Side-chain replacements in a minibinder for a DUF302 protein

The target is a DUF302 domain-containing protein from Sulfolobaceae.

Target sequence: MHIVKCKFSFNECEEKIKNEIKRLNAILFTEIDHKKNAEEVGLELNKCKVLYFGNPKVGTILMQKKIEISYDLPLRVSIWEKDGETYIAYKLPSEIAKEYSIESEVLKKMDEFIQTIISSVT

Starting binder: NEADAAQVDFARLVLLLALIEEAEERIDEGDEEAREILEPLEEEYYDAEERFEEYRRRRREEAEEEAAEQ

Structure prediction before any mutation:
Amino acid sequence: MHIVKCKFSFNECEEKIKNEIKRLNAILFTEIDHKKNAEEVGLELNKCKVLYFGNPKVGTILMQKKIEISYDLPLRVSIWEKDGETYIAYKLPSEIAKEYSIESEVLKKMDEFIQTIISSVT
Amino acid sequence: NEADAAQVDFARLVLLLALIEEAEERIDEGDEEAREILEPLEEEYYDAEERFEEYRRRRREEAEEEAAEQ
């Protein structure tokens, strides 16, 4: 798992990541707002959100090789605020796929996809 | 900040690469006819990859310029 500092505020970082996902012709499947969920049960949490995204064609190719990888798909990034800074956590597709013994050049290209998104905000 | 995105068909890149891998496996298994399938796939893949790498370079430059302006 990689953790990097975003060079923008939380709100700007989130928006730029969503825009880059769209520019790469990918789909934002869902987002989970952990701070909002915490507030709904009366608890405090700094800003924290997880974005789930990818492309169904790409995910299907991996699951055709090994269906068990469905447990770790779609790709996701976690964005959180700590001590006035914004951080992003993610895993590389190639790192995820090692657990499933998948070796494919597809994984290297998928790594480039997420790295393109991350580099746009770091 | 730019709302419009240059369309980059990343799913097509991945699909082409998967098809290339399948053709290569067939060749390794002795199916020499797969070489005829492989050549046009590689040609299309390298063209698309060049455009994707150009996109990545431009987006990095644009992101650096945007950060410098803030």

None of these binders has been made or assayed, so every structure and binding effect here is a prediction.

What does E25R do in the binder's first helix, where Glu25 has no lasting contact with the target? Predicted binding is about the same. Arg25 finds no steady partner either, and the starting design is retained.

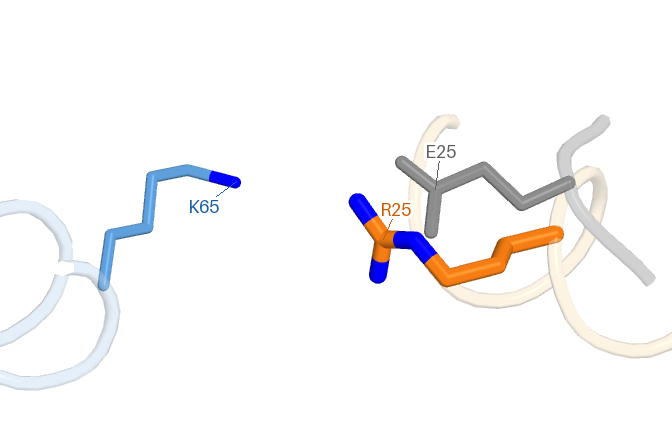
E25R near target Lys65, with the old side chain gray, the new one orange and target residues blue. The close-ups each come from a single predicted structure, whose polar contacts are dashed; the text counts only contacts that most of the models share.

Binder Val14 rests against target Val58 and Val106, so how does the larger side chain of V14I fare? It is computed to be roughly neutral. Ile14 also reaches target Lys109 and Met110, but the extra contact brings no evident gain, and Val14 stays.

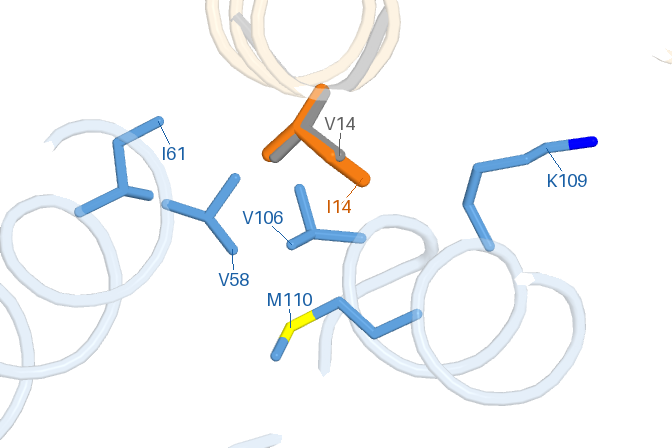
V14I among target Val58, Val106, Lys109 and Met110.

What happens when A18D puts a charge in place of binder Ala18, which touches target Ile61? Predicted binding is stronger, and this candidate becomes the best design so far. Asp18 still touches Ile61 and adds a salt bridge to target Lys65. Pairing opposite charges beside a hydrophobic contact probably accounts for the gain.

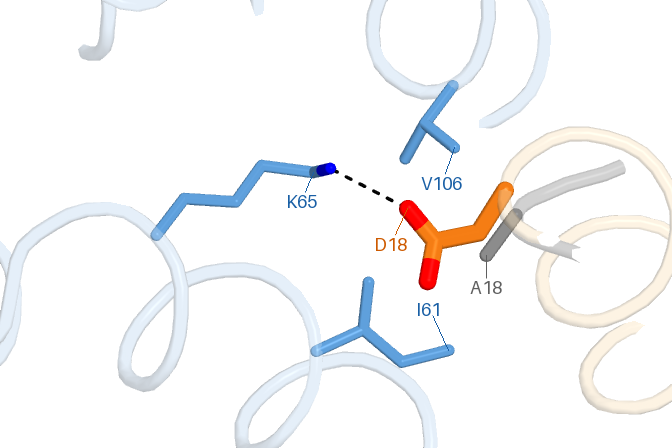
A18D with target Ile61, Lys65 and Val106.

With Asp18 in the binder and Glu25 still lacking a partner, what is the effect of E25R? The prediction hardly moves. Arg25 again makes no regular contact and is not kept.

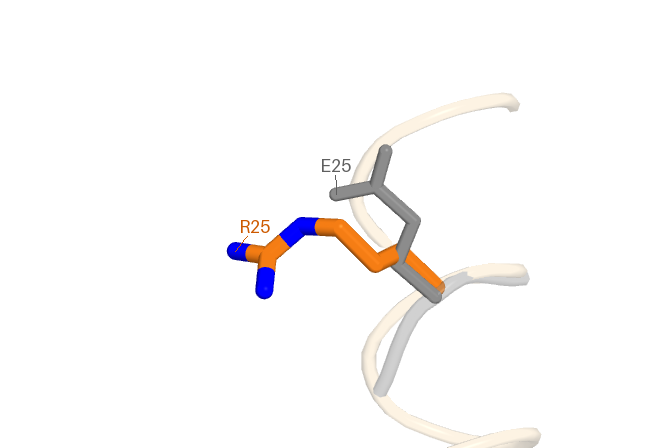
E25R, with no target residue close enough to show.

How do F10M, E21D and F52Y fare together? Binder Phe10 lies against target Val58, Lys109, Met110 and Phe113, binder Glu21 hydrogen-bonds to target Ser104 and the Glu105 backbone, and binder Phe52 leans on target Lys109. The combination is computed to be strongly unfavorable and is dropped. The candidate cannot be placed reliably on the target, so its contacts are unknown. Methionine may fill the aromatic ring's space poorly, or aspartate may be too short for the hydrogen bonds, but no single replacement can be blamed.

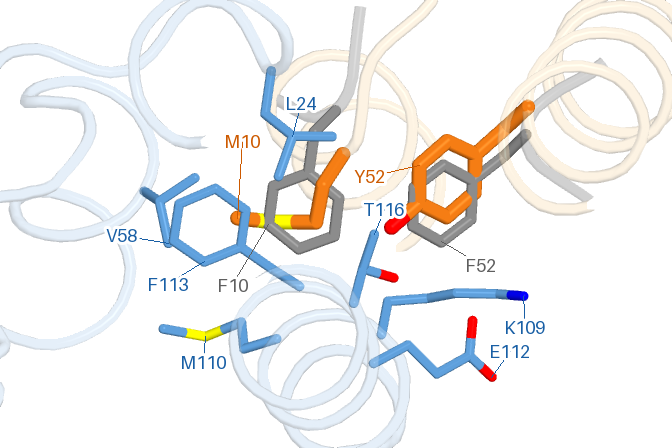
F10M and F52Y with target residues including Val58, Lys109, Met110 and Phe113.

What comes of combining N1G, L15V and A63V? Binder Asn1 has no steady partner, while Leu15 touches target Ile61 and binder Ala63 touches target Ser120. This candidate has stronger predicted binding, and all three replacements carry forward. Gly1 stays free, each valine keeps its predecessor's partner, and binder Phe10 loses contact with target Val58. These contacts neither explain the gain nor show which replacement supplies it.

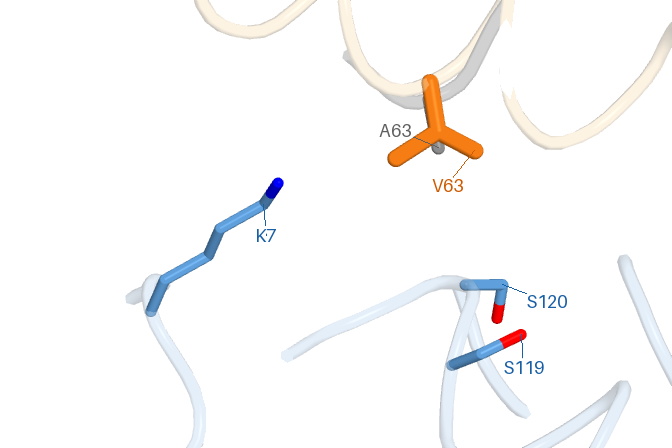
A63V with target Lys7, Ser119 and Ser120.

Does reversing a charge with E24R matter, where binder Glu24 has no regular target contact? Predicted binding is essentially unchanged. Arg24 only grazes target Glu105, and Glu24 is retained.

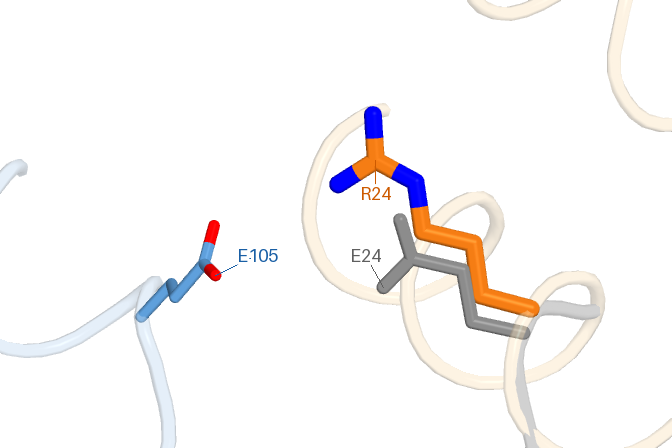
E24R beside target Glu105.

What about E65A, which trims a glutamate in the binder's second helix that has no steady hold on the target? The computed effect is negligible, and the replacement is left out. Ala65 also lacks a partner, which likely explains the indifference.

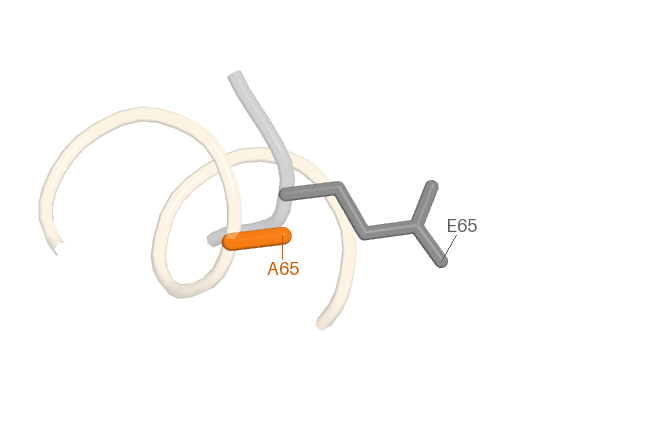
E65A, with no target residue in drawing range.

Near the end of that helix, binder Ala67 just brushes target Lys7, so what does A67L do? Predicted binding is much stronger, making this the best design so far. Leu67 settles against target Lys7 and Phe8, and its larger hydrophobic side chain plausibly covers the lysine's carbon chain and the aromatic ring.

Contacts also appear far away, in the binder's N-terminal loop. Ala6 meets target Asn25, and the backbones of binder Gln7 and Val8 hydrogen-bond to the backbone of target Arg23. Part of the gain may therefore come from how the whole binder is seated.

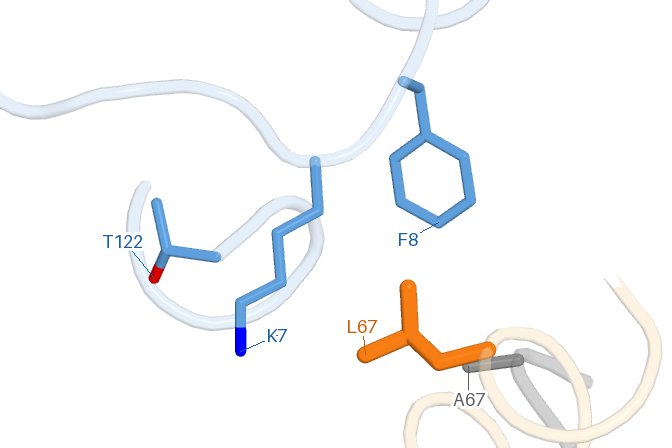
A67L with target Lys7, Phe8 and Thr122.

How does the first helix take D28G, at a binder aspartate without lasting target contact? The replacement is computed to be about neutral. Gly28 makes no steady contact either, and although glycine often loosens helices, no cost shows here. Asp28 stays.

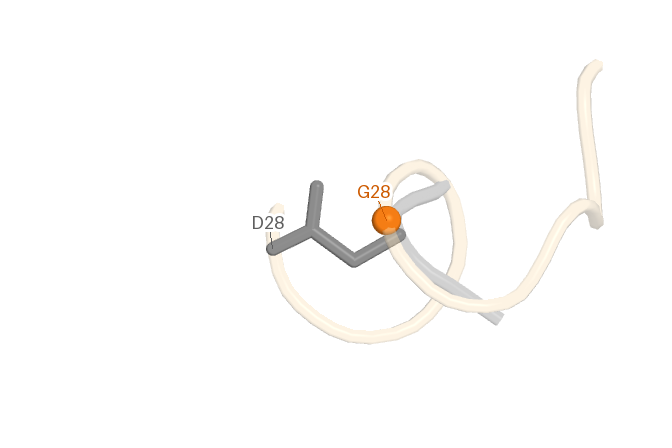
D28G, with no target residue near enough to draw.

What does E24R do in the binder carrying Leu67, where Glu24 remains unpaired? Predicted binding stays level, so Glu24 is kept. Arg24 now forms a salt bridge with target Glu105, while binder Leu13 loses contact with target Lys109. The changes may cancel, or the bridge may be worth little if it is exposed to water.

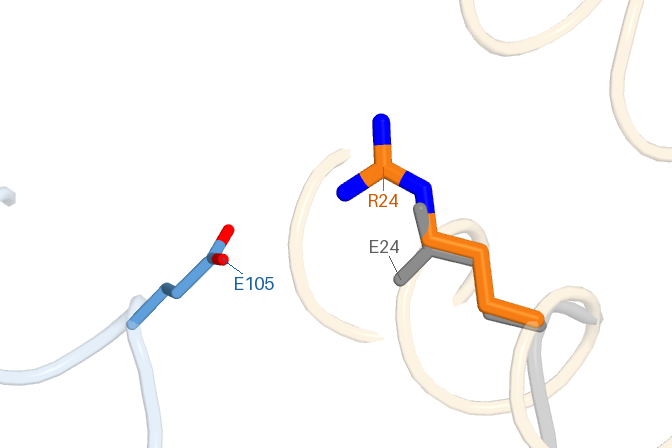
E24R and target Glu105.

What is the joint effect of E33S, P40R and R59L? Binder Glu33 and Pro40 have no steady partners, while binder Arg59 forms a salt bridge with target Glu20 and lies against the similarly charged target Arg23. There is little change in predicted binding, and none of the three is kept.

Ser33 and Arg40 remain free, and Leu59 touches target Glu20 and Ser120. Binder Tyr55 gains packing with target Glu20 and a hydrogen bond to target Arg23, which also pairs with binder Glu62. These contacts may offset the lost bridge.

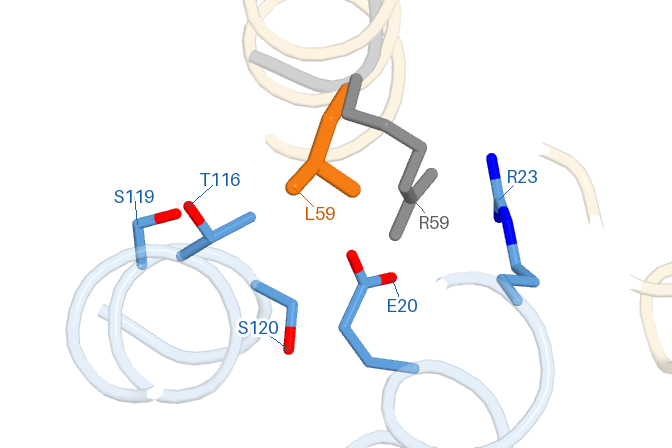
R59L with target Glu20, Arg23 and Ser120.

Binder Val14 still sits on target Val58 and Val106, so what follows from V14L? Predicted binding is much weaker, and valine stays. Leu14 adds contacts with target Lys109 and Met110, but the binder's loop loses its Ala6 contact with target Asn25 and its Gln7 contacts with target Arg23. Isoleucine reaches the same residues without penalty in the starting design, so size alone is no explanation. Leucine's different branching may shift the binder, or the present seating may leave less room.

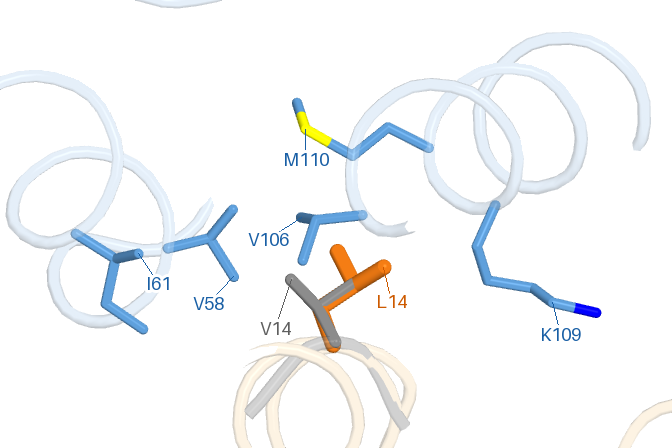
V14L among target Val58, Val106, Lys109 and Met110.

What does Y55M do, given that binder Tyr55 hydrogen-bonds to target Glu20 and lies on target Arg23 and Leu24? It is computed to be highly unfavorable and is discarded. Of those partners, Met55 keeps only Leu24. Contacts appear elsewhere, including a hydrogen bond from binder Arg56 to target Thr116, but those of binder Ala6 and Gln7 vanish. Tyrosine's ring and hydroxyl probably suit this partly hydrophobic, partly charged patch in a way methionine cannot.

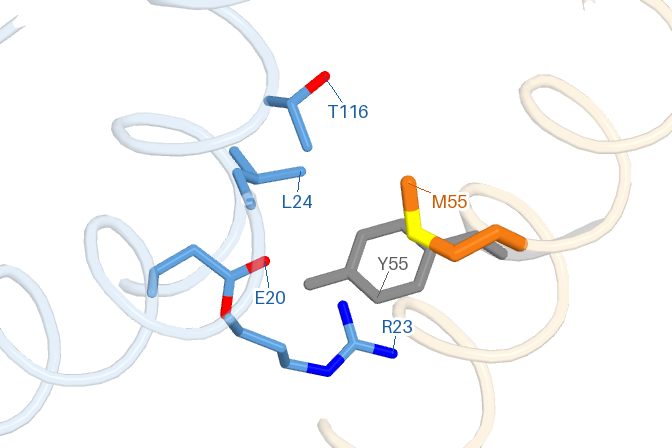
Y55M with target Glu20, Arg23 and Leu24.

How does E66R fare where binder Glu66 touches target Phe8 and forms a salt bridge with target Lys16? This candidate's predicted binding is far weaker, so Glu66 remains. Arg66 pairs with target Glu12 but sits near the positive Lys16, and binder Arg60 comes close to target Lys7. The binder's Ala6 and Gln7 contacts are lost as well. Repulsion and the missing Lys16 bridge likely outweigh the new pairing.

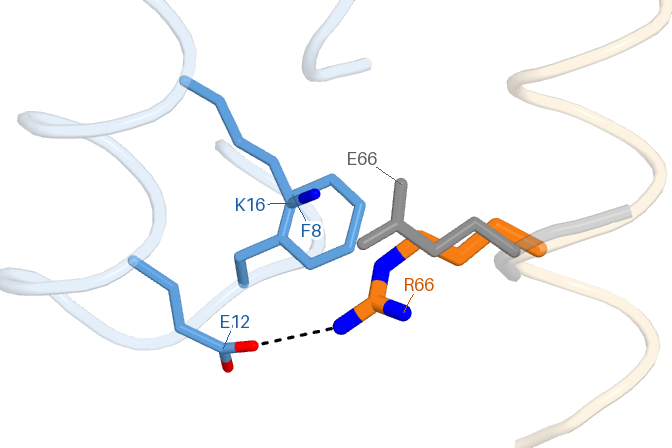
E66R with target Phe8, Glu12 and Lys16.

What happens with A11R, at a binder alanine resting on target Asn55? The replacement is computed to be very unfavorable, and Ala11 is kept. No dependable bound arrangement emerges. A long, charged side chain may simply not fit where a methyl group meets the target.

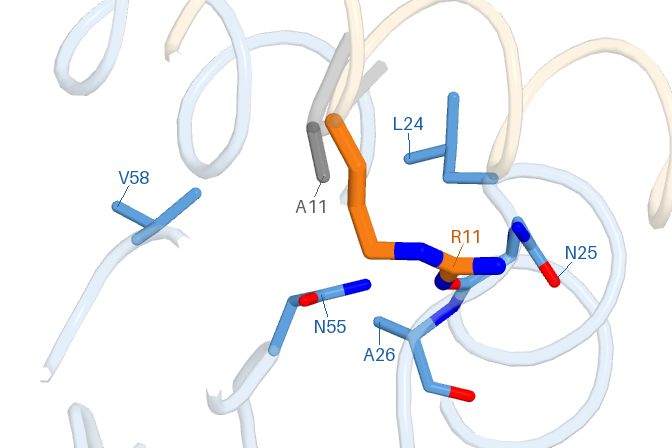
A11R laid onto the earlier design's pose, near target Asn25, Asn55 and Val58.

Binder Phe52 only skims target Leu24, Glu112 and Thr116, so what does F52N do? Predicted binding becomes much weaker, and Phe52 stays. Asn52 lightly touches target Lys109 and Glu112. Binder Phe10 gains contact with target Leu24 and binder Val14 with target Lys109, while the binder's Ala6 and Gln7 contacts disappear. The ring's light target contacts hardly explain so large a loss; it may instead support the binder's own helix packing.

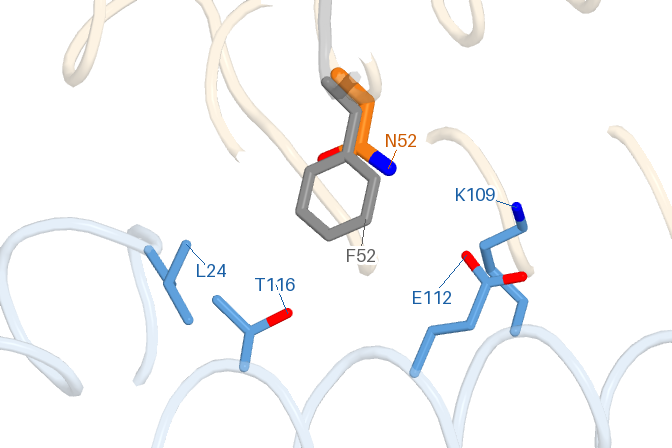
F52N with target Leu24, Lys109, Glu112 and Thr116.

The best design overall carries N1G, L15V, A18D, A63V and A67L, and its predicted binding is much stronger than that of the starting binder, with a confidently modelled interface.

Final binder: GEADAAQVDFARLVVLLDLIEEAEERIDEGDEEAREILEPLEEEYYDAEERFEEYRRRRREEVEEELAEQ

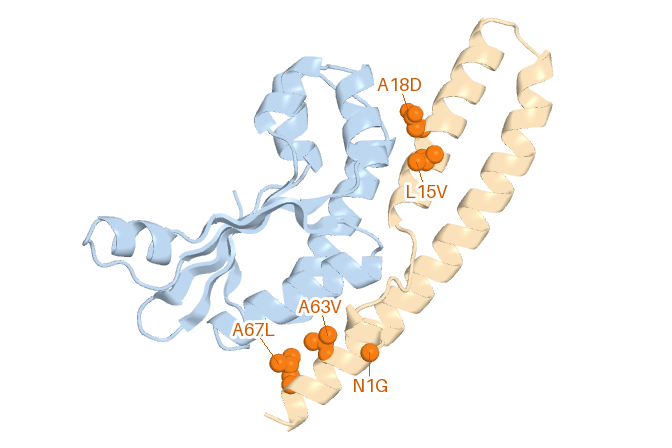
The final complex, with the target pale blue, the binder pale orange and side chains that differ from the start as orange spheres.

For this target, the predictions favor hydrophobic contacts bordered by matched charges. In the binder's first helix, that means a small Ala11, a compact Val14 against target Val58 and Val106, and an acidic Asp18 facing target Lys65. The binder's aromatic Phe10 and hydrogen-bonding Glu21 also look worth keeping, though neither is changed alone. In its second helix, the predictions favor aromatic Phe52, Tyr55 bonded to target Glu20, acidic Glu66 opposite target Lys16, and hydrophobic Leu67 on target Lys7 and Phe8.

They also favor keeping the binder's N-terminal loop against target Arg23 and Asn25, since several large losses coincide with its partial release. The binder residues to avoid are arginine at 11 or 66, leucine at 14, asparagine at 52 and methionine at 55. The replacements tried at binder positions 24, 25, 28 and 65 make little predicted difference.